User: The target is an N-acetyltransferase family protein from Bacteroidota, and the starting design is a 70-residue minibinder. How does it sit?

Target: MIIRKAVPGDLIAINEIYNQAVLQGFCTAHLQPVDREYREQWFAGHPPEFFPVFVAETDMGVAGWISLSPYRQGRQAFAHVCEVSYYVHRDARRKGIGSSMMEYAIRIAPDYGFDVLIAILLDRNPASLALLEKNGFARWGAMPGIARIGQHSADHLYYGLKL

Starting design: HKKFESPEDEQFYRFRRFRRDLRIFMRDLLEYAKEEAEDPEERSEEVLDAAKEIMDELDEFGIRFFGRTD

Backbone model:
């Protein structure tokens, strides 16, 4: 397995993995799959020198990805804070890929000027919560019941790690 | 402060710090271009192009001199 910066050619795989999470439910706040144009505009907001996106590549192809995004961009008090988002292909789950990507992101975040990492997720995503806790993240906040997915409500959780 | 097993490890740590500081400077320059430039979209694109060239050269130096980038 290799972790490398994403390139435009990876966007099809990145978007397919993301849309698997959308269709599974409770893994993202999007309710419907997103299209190529959305993903292209999203990628333009992640210049690799400042807000990199990484892919985990195996012999079967791109198996997962993790992004470092600005937290409240334009607010100088938060310039050292990034949001991490990560997704693993459904056929590649439970093989340590999520942990490998998270460990990598934690290791390189200081090289990008980040020493606080935040993950924002729904409380009905136990696999992701377990991954965060395993990597030293703690629950810093919860907004109870504000996410509506179908007929269900979910908490919007903030997990954080100070480096 | 960090303990280093060799002078080469200390040199690599100092290089990583320099690269990080330059990256932060370029990111701050991008924010300046967005906020202050007469044509912020064009100036931001120029800063991004420069940042890519600079950071690529630093990464190549890291590989050539230390055999690694992180």
């Amino acid at each position: 397995m290799i972790i490398r910066k994403a390139v435009p050619g990876d966007l099809i795989a990145i978007n397919e993995i993301y849309n698997q999470a959308v269709l599974q439910g409770f893994c993202t706040a999007h309710l419907q799959p997103v299209d190529r144009e959305y993903r292209e505009q999203w990628f333009a907001g992640h210049p690799p020198e400042f807000f990199p996106v990484f892919v985990a590549e195996t012999d079967m192809g791109v198996a997962g990805w993790i992004s470092l995004s600005p937290y409240r961009q334009g607010r100088q008090a938060f310039a050292h804070v990034c949001e991490v988002s990560y997704y693993v292909h459904r056929d590649a789950r439970r093989k340590g890929i999520g942990s490998s990507m998270m460990e990598y992101a934690i290791r390189i975040a200081p090289d990008y000027g980040f020493d606080v990492l935040i993950a924002i997720l729904l409380d009905r995503n136990p696999a992701s919560l377990a991954l965060l806790e395993k990597n030293g993240f703690a629950r810093w906040g919860a907004m109870p019941g504000i996410a509506r997915i179908g007929q269900h409500s979910a908490d919007h959780l903030y997990y954080g790690l100070k480096l | 402060h960090k303990k280093f097993e060799s002078p080469e490890d200390e040199q690599f740590y100092r290089f990583r710090r320099f690269r990080r500081d330059l990256r932060i400077f370029m990111r701050d320059l991008l924010e300046y271009a967005k906020e202050e430039a007469e044509d912020p979209e064009e100036r931001s694109e120029e800063v991004l192009d420069a940042a890519k060239e600079i950071m690529d050269e630093l990464d190549e130096f890291g590989i050539r001199f230390f055999g690694r980038t992180d």

Expert: Its first helix lays R16, R19, R20 and R23 around target D111, while R27 reaches the backbone of target A79 and Y112. Binder M26 and L30, with L48 and A51 from the second helix, surround F50 on a target loop. All structures and binding effects here are a model's presumably reasonable guesses, not measurements.

User: What happens with the binder changes R14Y+M26L+L30Y?

Expert: In the first helix, R14 has no steady partner, while M26 and L30 touch target F50. Predicted binding is stronger, so this candidate becomes the parent sequence. L26 keeps its contact, Y30 spans target P47 and F50, and E31 gains a hydrogen bond to target Q73, though D70 loses one to target Y104. The ring of Y30 may cover the loop better, but no change is isolated.

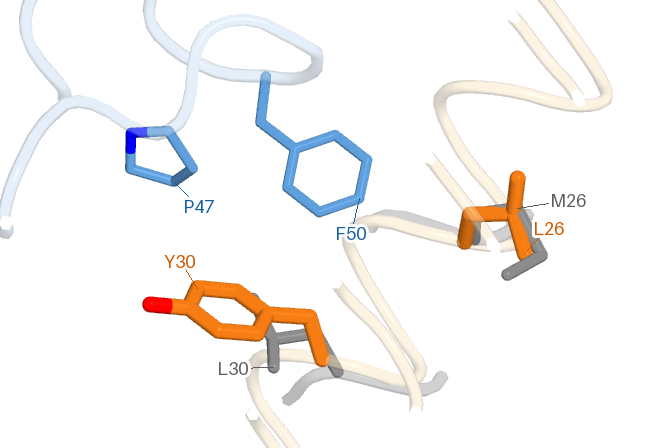
L30Y and M26L beside target P47 and F50, with old side chains gray, new ones orange and target residues blue. The close-ups each come from a single predicted structure, whose polar contacts are dashed; some don't hold up in repeat predictions, and the text doesn't count them.

User: And I24S+Y30W+K52Y+T69A?

Expert: I24 meets target G113 and Y30 target P47 and F50, while K52 and T69 graze target E49 and D111, respectively. This candidate scores below the parent sequence. W30 adds target F51 and Y52 adds target P48, but R19 loses its salt bridge to target D111, and hydrogen bonds to target Y112 and Q73 disappear. Those losses may outweigh the gains.

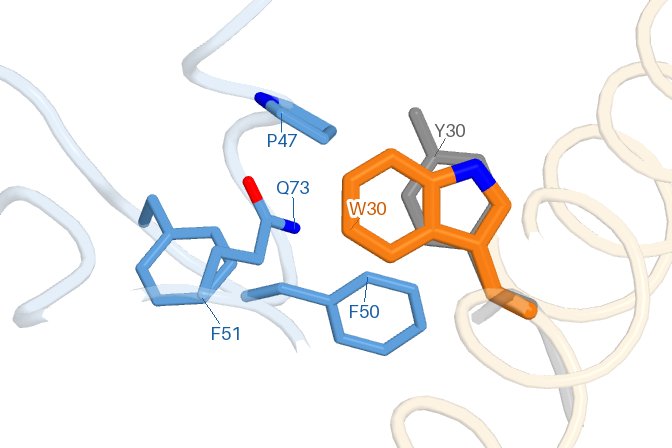
Y30W beside target P47, F50, F51 and Q73.

User: What about R23Q+Y30L+K52R?

Expert: R23 hydrogen-bonds to the backbone of target E49 and D111, Y30 covers target P47 and F50, and K52 brushes target E49. Computed binding goes down sharply, and the model cannot place the binder reliably. Since the starting design also has L30, suspicion falls more on Q23, which lacks arginine's reach and charge.

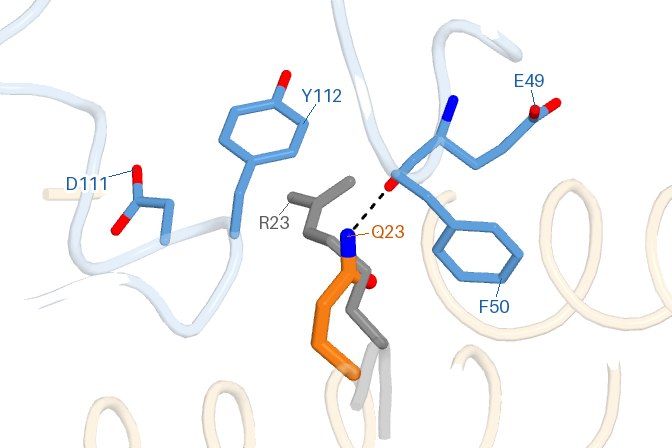
R23Q with target E49, F50, D111 and Y112.

User: How does R19Q+R27H+L48E fare?

Expert: R19 pairs with target D111, R27 lies against target F50 and F51, and L48 touches target P47 and F50. The modelled interaction gets much weaker, with no dependable arrangement. Histidine may fall short of R27's backbone partners, and glutamate probably suits the nonpolar patch poorly.

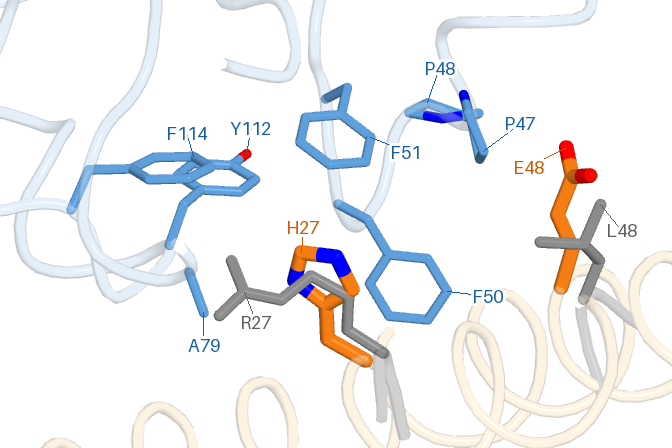
R27H and L48E near target P47, F50, F51, A79 and Y112.

User: What does R20L+R23V+E31I do?

Expert: R20 rests on target P110, D111 and G113, R23 links the target's E49 and D111 backbones, and E31 bonds to target Q73. By the model, this candidate is far less likely to bind. Its placement is uncertain, plausibly because none of the new side chains can form hydrogen bonds.

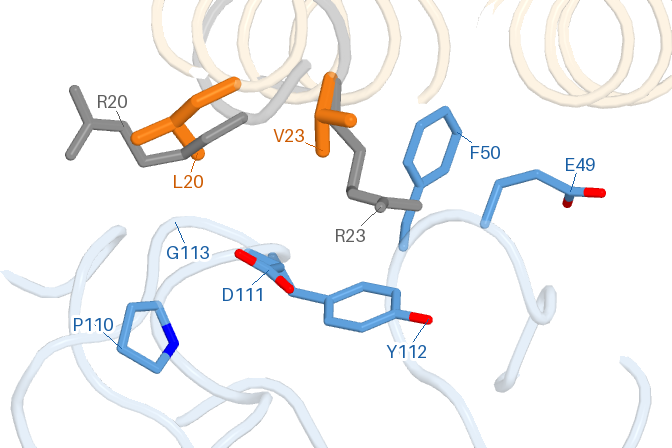
R23V and R20L near target E49, P110, D111 and G113.

User: And L26M+A51K+D70Y?

Expert: L26 and A51 flank target F50, and the terminal D70 forms a salt bridge with target R107. Predicted binding is far weaker, without a settled complex. M26 merely restores the starting residue, so crowding by K51 or the lost salt bridge seems a likelier cause.

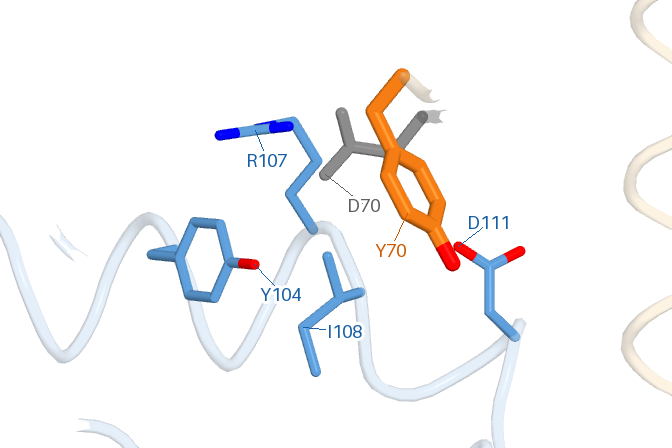
D70Y, laid onto the parent's pose, near target Y104, R107 and I108.

User: What comes of E5A+E31F+E36N?

Expert: Only E31, in the first helix, has a steady partner, hydrogen-bonding to target Q73. Computed binding goes up, and all three changes enter the parent sequence. F31 lies against target F51 and Q73, perhaps extending the aromatic patch. A5 and N36 make no lasting contact, though removing negative charge could also contribute.

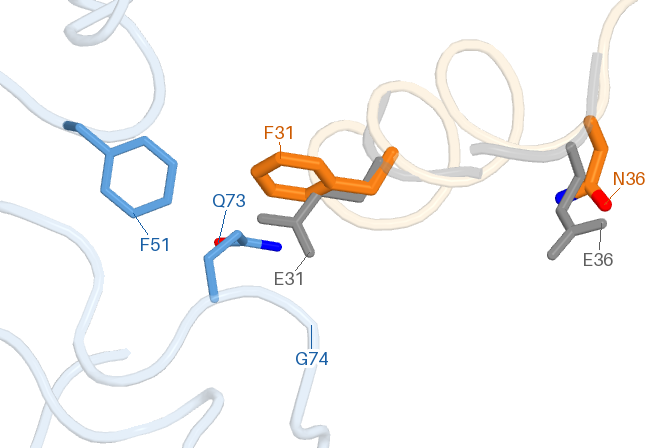
E31F and E36N with target F51, Q73 and G74.

User: How about R23F+R27V+F31Y?

Expert: Both arginines bond to the target's backbone and touch its F50, while F31 meets target F51 and Q73. The candidate scores far below the parent sequence and has no reliable position. Nonpolar contact alone apparently cannot replace the arginines' hydrogen bonds, although Y31 may share the blame.

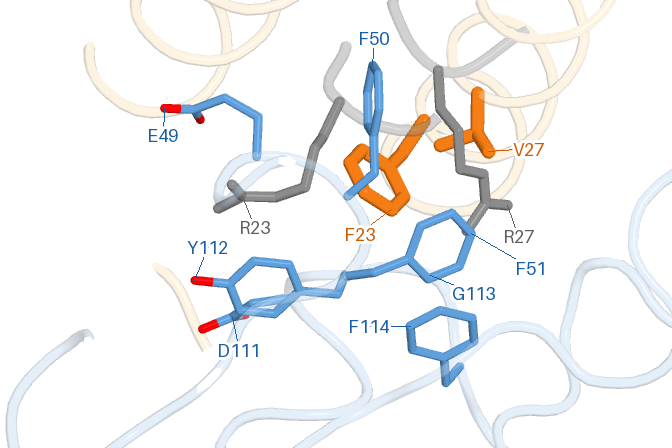
R23F and R27V among target E49, F50, F51, D111 and Y112.

User: And P7K+Q11E+R43S+E45Q?

Expert: P7 and Q11 in the first helix and R43 and E45 in the second have no steady target contact. The modelled interaction gets stronger, making this the parent sequence. The new residues have no steady partners either, so contacts do not explain the gain.

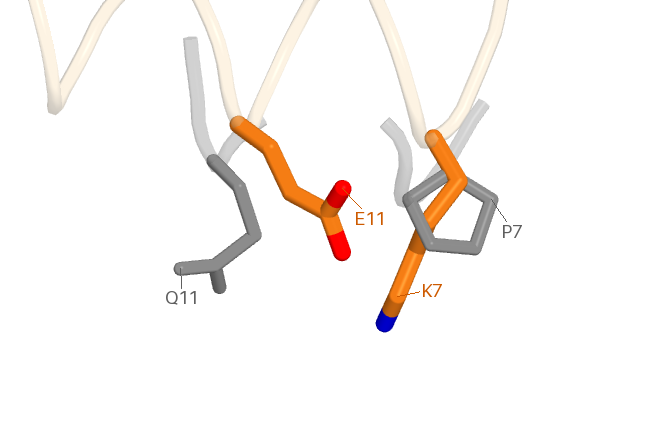
P7K and Q11E, with no target residue near enough to draw.

User: What happens with R19Q+L22V+M55F?

Expert: R19 forms a salt bridge with target D111, L22 has no regular partner, and M55, in the second helix, touches target E49. Computed binding goes down steeply. F55 still meets target E49, but the bridge is gone, and R16 loses its hydrogen bond to the backbone of target R107. A looser hold on that target helix may be responsible.

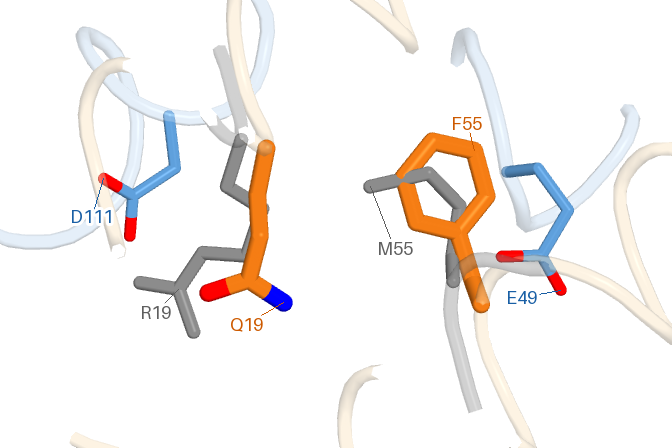
M55F and R19Q with target E49 and D111.

User: What about L26K+R27I+A51E+D70P?

Expert: L26, R27 and A51 surround target F50, and D70 meets target R107 and I108. Predicted binding is much weaker, and no clear docking emerges. Charges beside the target's ring are probably costly, and isoleucine cannot supply R27's hydrogen bonds.

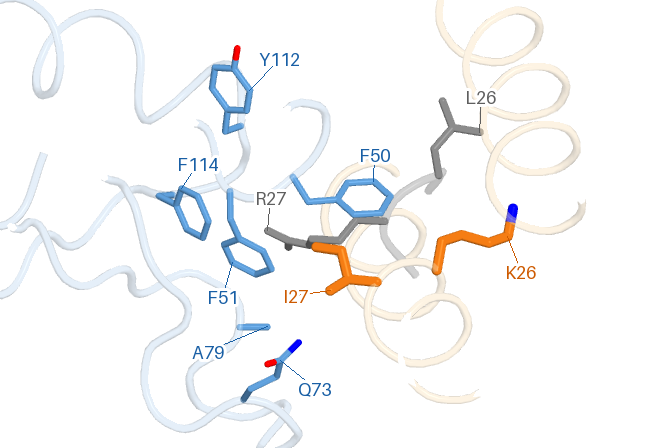
R27I and L26K near target F50, F51, A79 and Y112.

User: How does R16K+R27H+K52A do?

Expert: R16 engages target R107 and D111, R27 bonds to the backbone of target A79 and Y112, and K52 touches target E49. The model finds this candidate much less likely to bind and leaves its position unresolved. Lysine keeps the charge, but neither it nor histidine copies arginine's hydrogen-bonding geometry, which may matter here.

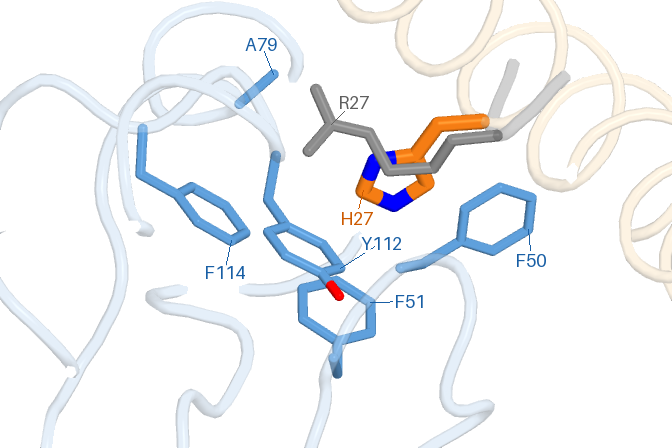
R27H beside target F50, F51, A79 and Y112.

User: And R16H+R23H+A51Y?

Expert: R16 pairs with target D111, R23 now pairs with target E49, and A51 sits against target E49 and F50. This one scores far below the parent sequence, with no trustworthy placement. Mostly neutral histidines would probably give up the salt bridges, and tyrosine may not fit alanine's space.

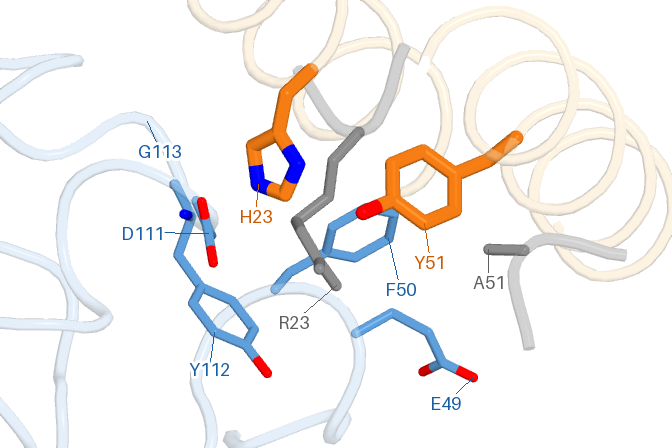
R23H and A51Y near target E49, F50 and D111.

User: What does R16E+R19V+R27S do?

Expert: R16 and R19 both pair with target D111, and R27 holds the backbone of target A79 and Y112. The modelled interaction gets far weaker, and its geometry is uncertain. E16 likely repels the aspartate, while valine offers no charge and serine little reach.

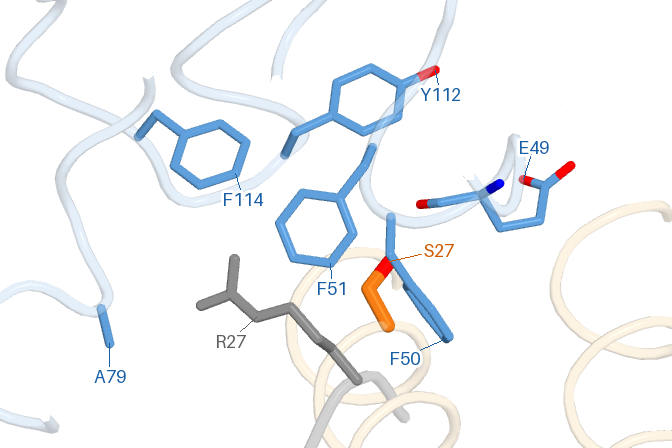
R27S, laid onto the parent's pose, near target F50, A79 and Y112.

User: How about R20Y+L26V+Y30F?

Expert: R20 lies across target P110, D111 and G113, while L26 and Y30 border target F50. Computed binding goes down a long way, with no convincing complex. Losing positive charge near target D111 may hurt, as may trimming the side chains around target F50.

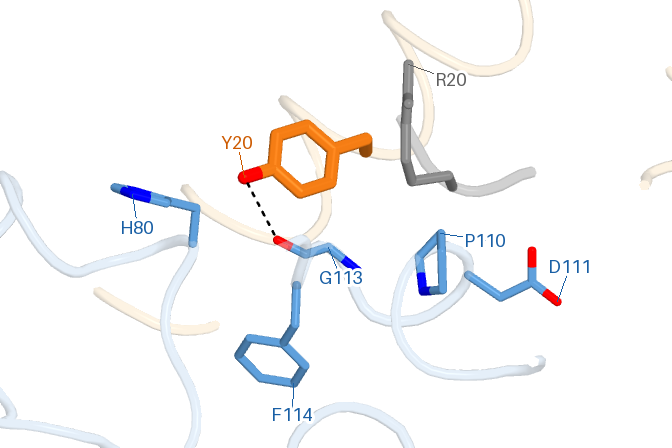
R20Y beside target P110, D111 and G113.

User: What comes of L26D+L48M+A51M?

Expert: All three old residues touch target F50, with L48 also reaching target P47. Predicted binding is far weaker. D26 still meets target F50, M48 touches target E49 and F50, and M51 has no steady contact. Aspartate against a nonpolar ring is probably unfavorable, and the methionines may distort the pocket.

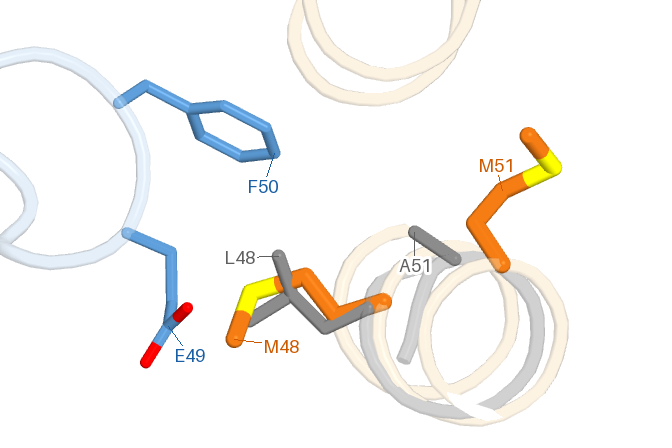
L48M and A51M near target E49 and F50, with the old binder laid onto the new pose.

User: And R16N+R23S+R27W?

Expert: Each arginine hydrogen-bonds to the target's backbone, and R16 and R23 also pair with target D111 and E49, respectively. By the model, binding becomes much less likely, with no firm placement. Asparagine and serine are presumably too short, and tryptophan the wrong shape, to rebuild that network.

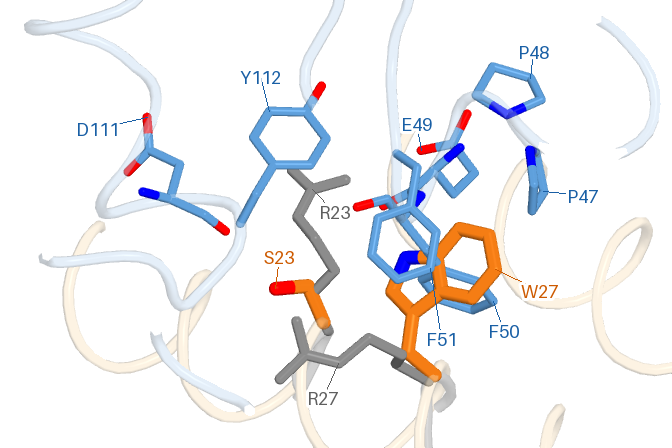
R27W and R23S, laid onto the parent's pose, near target E49, F50, D111 and Y112.

User: What happens with R20K+R23W+Y30M?

Expert: R20 and R23 converge on target D111, and Y30 covers target P47 and F50. The modelled interaction gets much weaker, leaving the new contacts uncertain. R23W is a plausible cause, since it trades a flexible, charged side chain for a bulky ring, but the other changes may contribute.

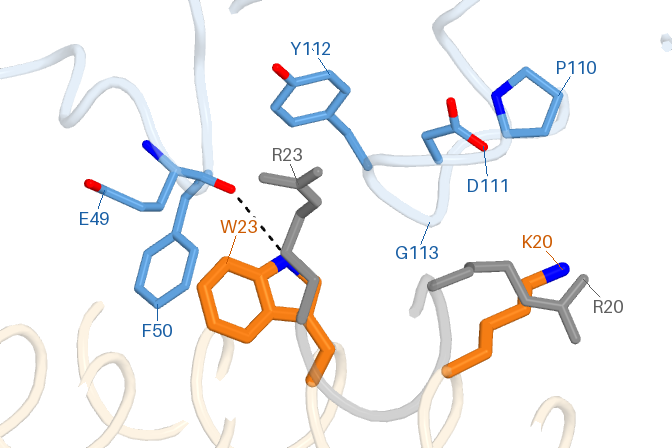
R23W and R20K near target E49, F50, P110 and D111.

User: How does R23Y+R27A+Y30D fare?

Expert: All three old residues contact target F50, and the arginines also bond to the target's backbone. The candidate scores far below the parent sequence and cannot be positioned with confidence. It likely loses those bonds while bringing an acid to a nonpolar patch.

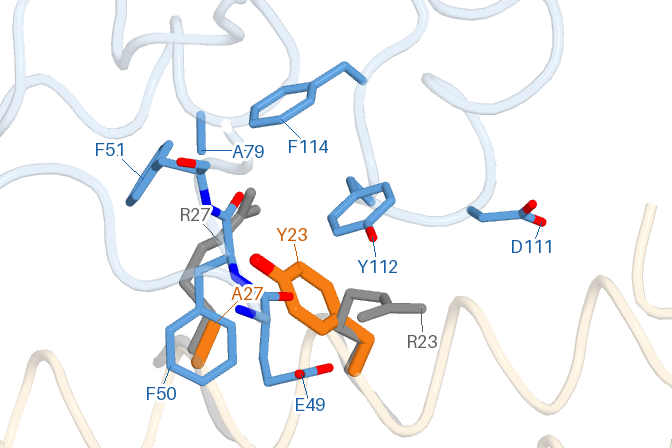
R23Y and R27A, laid onto the parent's pose, near target E49, F50, A79 and Y112.

User: Which design comes out best, and what does this target want?

Expert: The best carries R14Y+M26L+L30Y, E5A+E31F+E36N and P7K+Q11E+R43S+E45Q. Its predicted binding is far stronger than the starting design's, and its interface is modelled confidently.

Final design: HKKFASKEDEEFYYFRRFRRDLRIFLRDLYFYAKENAEDPEESSQEVLDAAKEIMDELDEFGIRFFGRTD

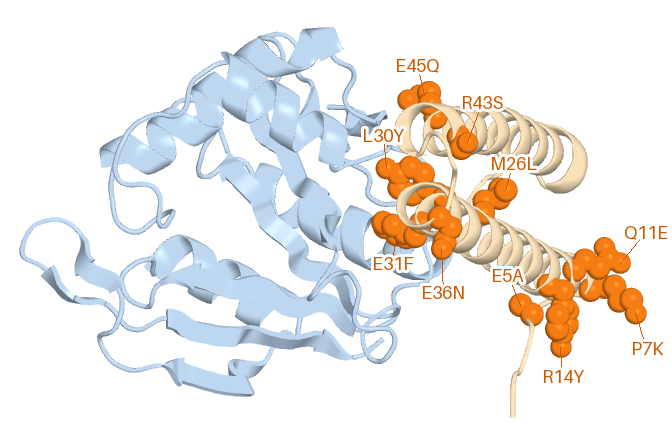
The final complex, with the target pale blue, the binder pale orange and side chains that differ from the start as orange spheres.

The predictions favor a row of arginines on the binder's first helix. R16 and R19 pair with target D111, R20 lies alongside, and R23 and R27 bond to the target's backbone while touching its F50. Every candidate replacing one of them has much weaker predicted binding, though always with other changes present.

They also favor a snug, uncharged pocket for target F50, built from binder L26, Y30, L48 and a small A51, with an aromatic F31 against target F51. At the edges, I24 meets target G113, K52 and M55 meet target E49, and an acidic D70 pairs with target R107.

By the model, the things to avoid are replacing those arginines, putting charges in the pocket and enlarging A51. Extra bulk is no sure gain either, if salt bridges and hydrogen bonds are lost along the way.